# Minibinder variants against a polymerase nucleotidyl transferase domain-containing protein

The target is a polymerase nucleotidyl transferase domain-containing protein.

Target sequence: MTSVTVFWLDADLVRERLRAVVERLADDQNVLRVVLFGSFAEGRAVPGSDLDIMIVLAHDERPLLERVSAYLTYFSGIGIGVDLFPYTASELGNPLARRAAETGTVLFSR

Starting binder: PPNHKTFPVDDLEAILDFLREMVGTGEDVVVTIEREVLRPDGSYAFYLRVRRGDTTQLFALVVHAPRNPRRIGRRIIARVAEALRQ

Predicted structure:
Amino acid sequence: MTSVTVFWLDADLVRERLRAVVERLADDQNVLRVVLFGSFAEGRAVPGSDLDIMIVLAHDERPLLERVSAYLTYFSGIGIGVDLFPYTASELGNPLARRAAETGTVLFSR
Amino acid sequence: PPNHKTFPVDDLEAILDFLREMVGTGEDVVVTIEREVLRPDGSYAFYLRVRRGDTTQLFALVVHAPRNPRRIGRRIIARVAEALRQ
């Protein structure tokens, strides 16, 4: 079966919507830092790219999947896929968190 | 809101209608293929820049076909460029 998929990207609109999301996240005292990384942070996003976001939390004992579900609701309506990594400050010793810290852009820090 | 939509290739008018709604039309519209990529799954991706006046929009058009996906995609893009320049 022959098919065609069309992807689109309005990167400026995504960044504007992200700014609004970060403002709402900043109201949650449990949120210590929000980091944008990956293709959007590096200026190489293309149609089909996802948004890569690390959120640093003061505490959260829930399993990661439950945290993702809770925090992903902030990104409703952003218009692209979101890969969300809501880690506590004590959990940042993993390779992905190190990549976000080394190559990302801090959007909010408490 | 989704950032992609899939069409059967034989529904070319649906593809054209969708892109007209997304971009608009005008005699000054220019569609440029910035990059072509044969993907590992055998599909063929075209990265497009569409300029209308001072506005630029980016699309990817990914063709899933058992044979000649590049040729199929280039034919569709030519038809898109014509349809958008009305």

All structures and binding effects here come from a computer model, not from measurement.

## The strands flanking the target's N-terminus

Problem 1. In the starting binder, the first baseline, H4 rests on target T5 and F7, while binder P2, V63 and I72 only graze the target. What does P2S+H4F+V63L+I72Q do?

Solution. Predicted binding is about the same, so the baseline stays. Binder F4 covers the same target residues, suggesting that either ring serves.

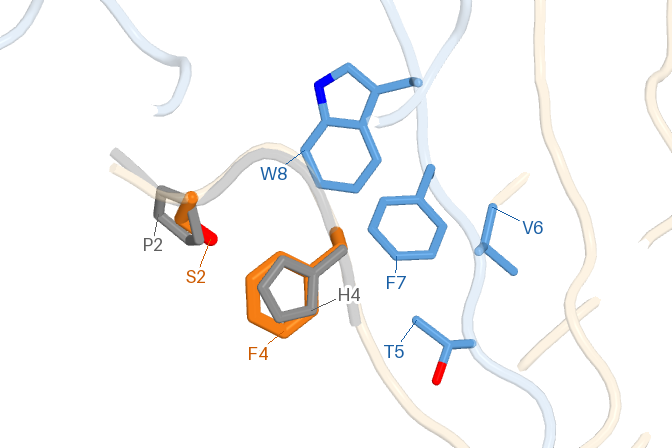
H4F and P2S near target T5, F7 and W8, with old side chains gray, new ones orange and target residues blue. Dashes in these pictures mark polar contacts in a single prediction; the text counts only contacts that most of the models share.

Problem 2. Binder K5, F7 and V62 form backbone hydrogen bonds with target V6, V4 and T5, respectively, and binder T6 also bonds to target T5. How does K5S+T6H+F7S+V62Y fare?

Solution. It underperforms in silico, with no reliable bound structure. The serines may give up the packing that binder K5 and F7 provide on target W8 and V6.

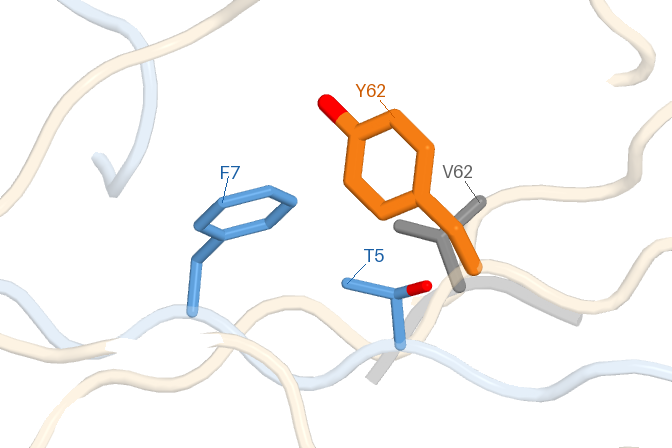
V62Y beside target T5 and F7.

Problem 3. Binder H4 lies against target T5 and F7, and F18, in the binder's first helix, against target W8. What follows from H4Q+F18A?

Solution. Predicted binding hardly changes. Binder Q4 still meets target F7, while A18 has no lasting contact. Neither original ring appears essential.

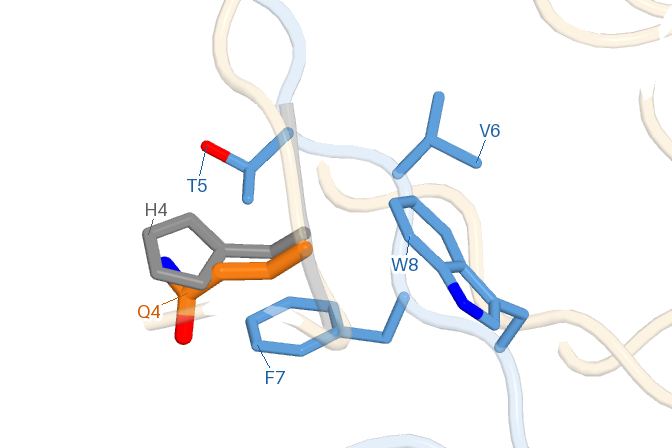
H4Q beside target T5 and F7.

Problem 4. F59, on the binder's fourth strand, leans on target W8, and binder loop residue P66 brushes target T2. What is the effect of F59Q+P66N?

Solution. The pair is predicted to weaken binding, and its placement is uncertain. Polar glutamine may be a poor partner for tryptophan, though removing proline could also loosen the loop.

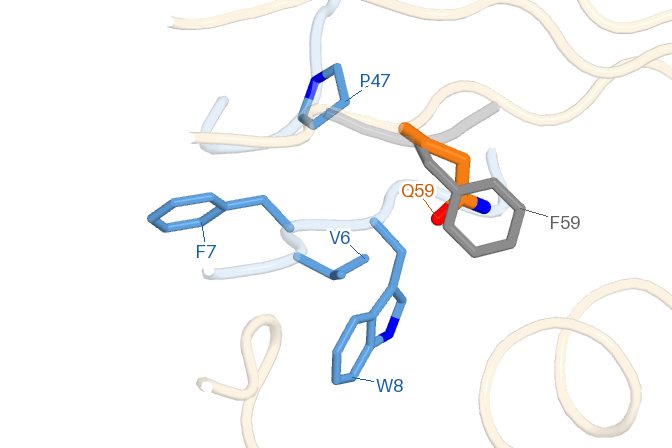
F59Q near target V6, W8 and P47.

Problem 5. Binder loop residue V9 contacts target T2 and V4, and binder M22 reaches target W8 from the first helix. How does V9I+M22Y compare?

Solution. It is roughly level with the baseline in silico and is not kept. Binder I9 adds contact with target S3, and Y22 stays on target W8. Both sites seem to accept extra bulk.

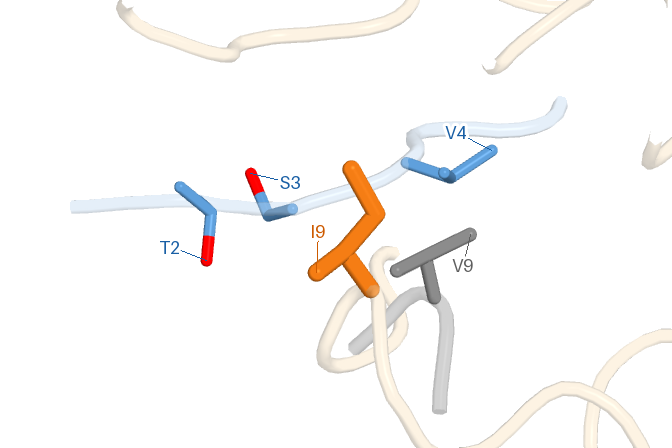
V9I beside target T2, S3 and V4.

## Around target F7, W8 and P47

Problem 6. Binder N3, K5, T6 and H64 hydrogen-bond to target W8, V6, T5 and S3, respectively. What happens with N3I+K5Y+T6Y+H64T?

Solution. This is a far poorer predicted binder, with no dependable arrangement on the target. Adjacent tyrosines may disturb strand pairing, but the mutations cannot be judged separately.

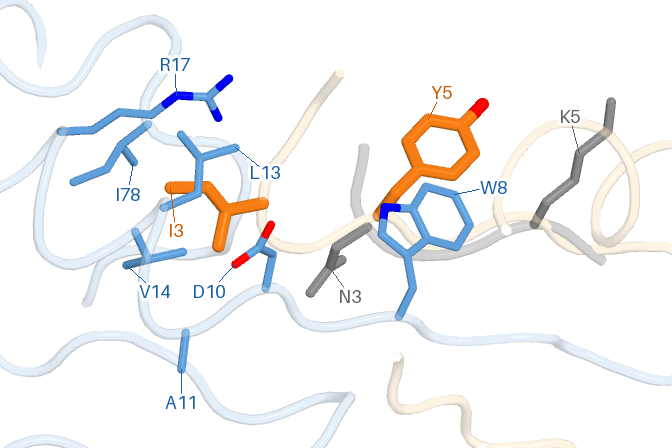
N3I and K5Y laid onto the baseline's pose, near target W8, V14 and I78.

Problem 7. Binder N3 touches target I80, Y47 touches target V46, F59 target W8, and A65 target T2. Where does N3Y+Y47M+F59I+A65S rank?

Solution. It underperforms the baseline in silico. Binder Y3 spreads over target W8, V14, G79 and I80, M47 adds target P47, and S65 keeps target T2. However, binder I59 leaves target W8, a loss that may outweigh the added contacts.

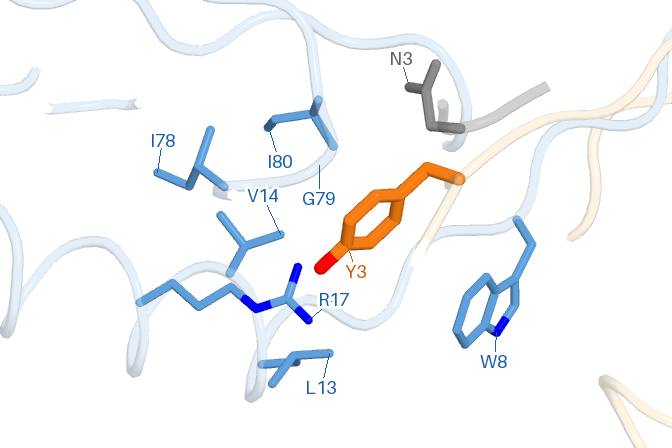
N3Y among target W8, V14, G79 and I80.

Problem 8. Binder L58 and A60 pair with the backbone of target L9 and F7, and both sit against target P47. Binder H4 contacts target T5 and F7, and F18 target W8. What does H4R+F18V+L58A+A60L do?

Solution. It is predicted to weaken binding greatly, leaving no trustworthy complex. Since design 3 tolerates changes at binder positions 4 and 18, likelier causes are crowding by L60 and lost packing at position 58.

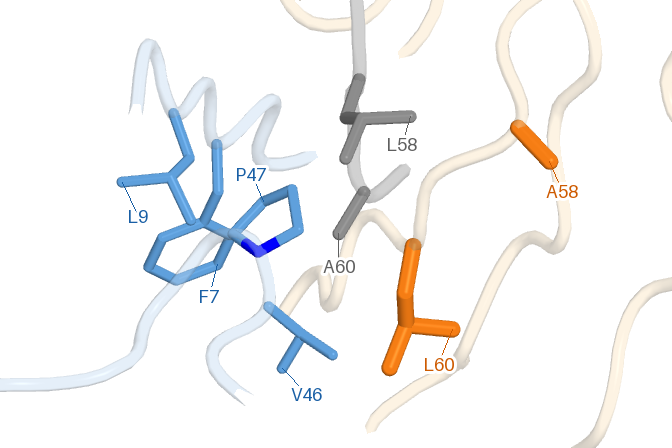
A60L and L58A laid onto the baseline's pose, near target F7, L9 and P47.

## The hydrophobic face at target V4 and V6

Problem 9. I15, in the binder's first helix, covers target V4, and Y47, on its third strand, covers target V46. How does I15Y+Y47H perform?

Solution. It is a poorer predicted binder. Binder Y15 makes no stable contact, H47 only skims the target, and binder F7 and V9 lose their packing on target V6 and V4. The tyrosine may fit badly in this cluster, though H47 could contribute too.

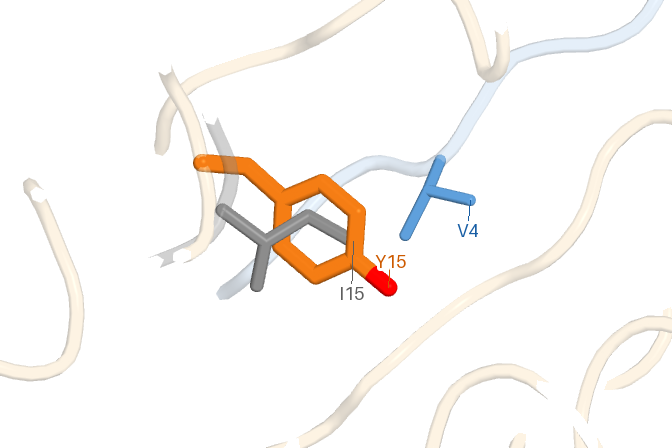
I15Y near target V4.

Problem 10. Binder F7 and F59 rest on target V6 and W8, H64 pairs with target S3, and P2 grazes target W8 and G79. What comes of P2V+F7M+F59W+H64L?

Solution. The set is predicted to weaken binding, and its contacts cannot be read reliably. Both phenylalanine replacements are hydrophobic, so shape may matter as well as oiliness.

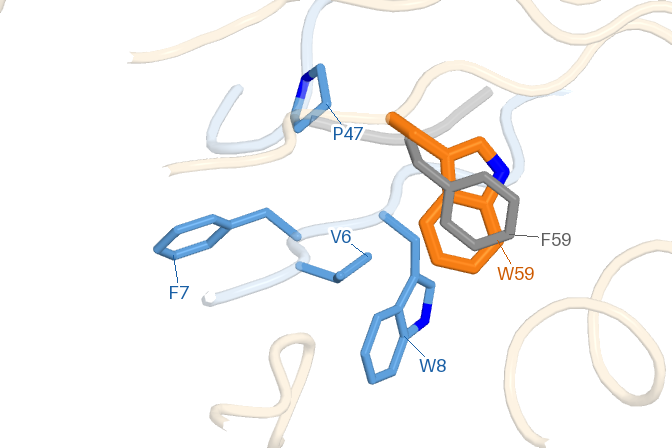
F59W near target V6, W8 and P47.

Problem 11. On the binder's fourth strand, L61 meets target V4, while V62 pairs with target T5 and lies against target F7. What about L61G+V62A?

Solution. It underperforms badly in silico, with no clear binding mode. Shortening both side chains probably removes packing on both faces of the sheet, and flexible glycine may destabilize the strand.

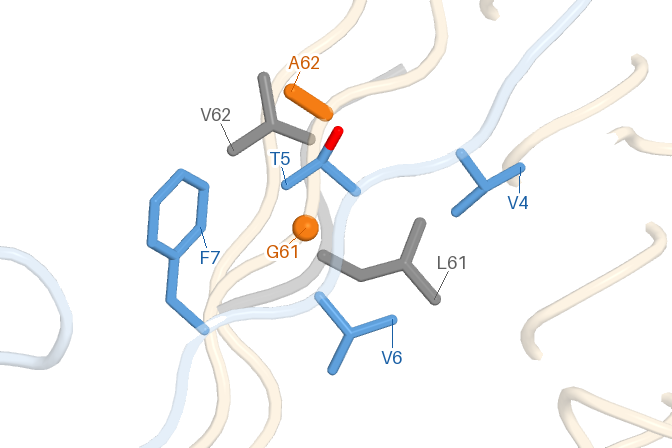
V62A and L61G beside target V4, T5 and F7.

## From target V6 toward D12, and the flanking loops

Problem 12. Binder H4 contacts target T5 and F7, and L19, in the first helix, just reaches target V6. Binder strand residues V37 and T55 have no consistent partner. What does H4A+L19F+V37E+T55R do?

Solution. It outperforms in silico and becomes the baseline. Binder F19 settles on target V6, R55 forms a salt bridge with target D10, and T56 gains a backbone hydrogen bond to target D12. Binder A4 retains target F7, although I15 leaves target V4. Fuller packing and charge pairing are plausible causes, but neither is isolated.

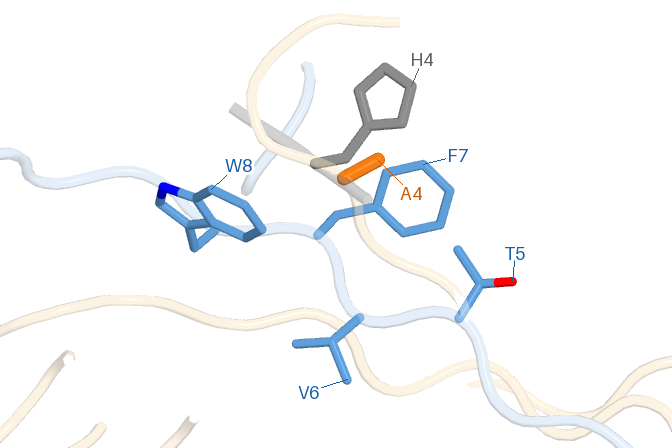
H4A beside target T5, V6 and F7.

Problem 13. Binder M22 lies against target W8, while A78, in the second helix, has no regular target contact. How does M22Q+A78D compare with the new baseline?

Solution. Predicted binding is essentially unchanged, and the baseline stands. Binder Q22 still touches target W8 and adds a hydrogen bond, whose benefit may be offset by the cost of shedding water.

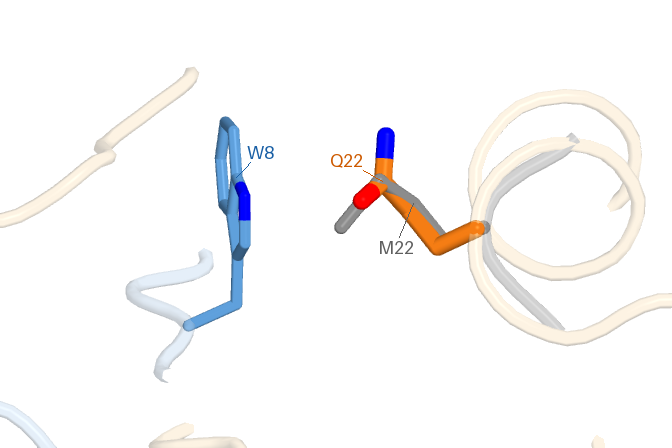
M22Q beside target W8.

Problem 14. Binder N3 and T6 hydrogen-bond to target W8 and T5, F19 covers target V6, and R35 brushes target V46. What results from N3R+T6S+F19I+R35Q?

Solution. The design is a much poorer predicted binder and cannot be placed reliably. Binder I19 may cover target V6 less well, and serine favors strands less than threonine does, but the cause is unresolved.

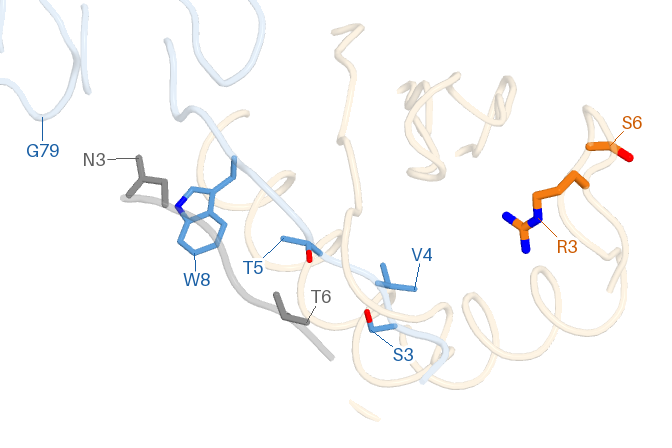
N3R and T6S laid onto the baseline's pose, near target T5, W8 and G79.

Problem 15. Binder F18 now touches target V6 and W8, and binder loop residue A65 touches target T2. What is the effect of F18A+A65Q?

Solution. It about matches the baseline in silico and is not adopted. Binder A18 loses contact, Q65 stays on target T2, and P2 picks up target G79 and I80. As in design 3, binder F18 looks dispensable.

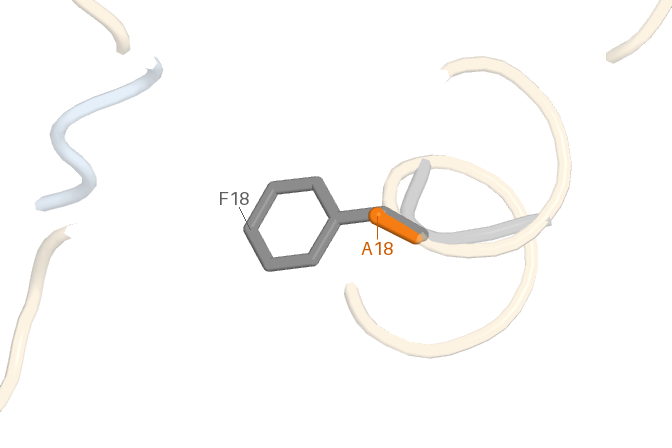
F18A, with the old binder laid onto the new pose and no target residue close enough to draw.

Problem 16. On the binder's fourth strand, Q57 grazes target L9 and D10, while A60 sits against target F7 and P47. How does Q57M+A60S fare?

Solution. It is predicted to strengthen binding greatly and becomes the baseline. Binder M57 lies along target W8 and D10, while S60 keeps the backbone bond to target F7 and the contact with target P47. Methionine may give the tryptophan more nonpolar cover, and serine seems small enough to fit, but the credit belongs to the pair.

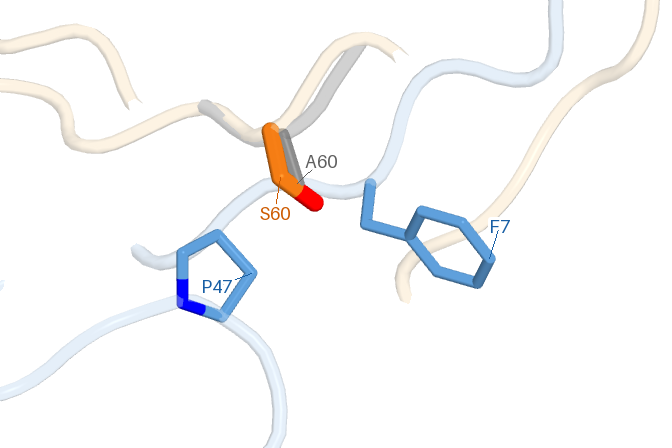
A60S beside target F7 and P47.

## The whole interface

Design 16 is the best overall and a far better predicted binder than the start. It carries H4A+L19F+V37E+T55R+Q57M+A60S.

Final binder: PPNAKTFPVDDLEAILDFFREMVGTGEDVVVTIEREELRPDGSYAFYLRVRRGDRTMLFSLVVHAPRNPRRIGRRIIARVAEALRQ

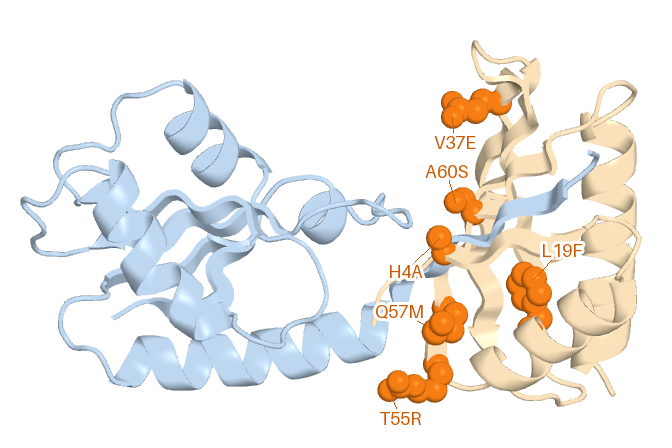
The final complex, with the target pale blue, the binder pale orange and side chains that differ from the start as orange spheres.

The predictions favor a binder that holds the target's N-terminal strand between two strands of its own, through backbone bonds from binder positions 3, 5, 7 and 9 on one side and 58, 60, 62 and 64 on the other. Target V4, V6 and W8 are best covered by well-fitted hydrophobic side chains, here binder F7, F19, M57, F59 and L61. The favored binder also has a positive residue at 55 facing target D10 and D12, a small one at 60 beside target P47, threonine at 6 for target T5, and valine at 62 against target F7.

Binder positions 4, 18, 22 and 65 appear more permissive. Although the mutations come in groups, the predictions argue against bulk at 15 or 60, trimming 58, 61 or 62, and replacing binder N3, K5, T6, F7, Y47, F59 or H64.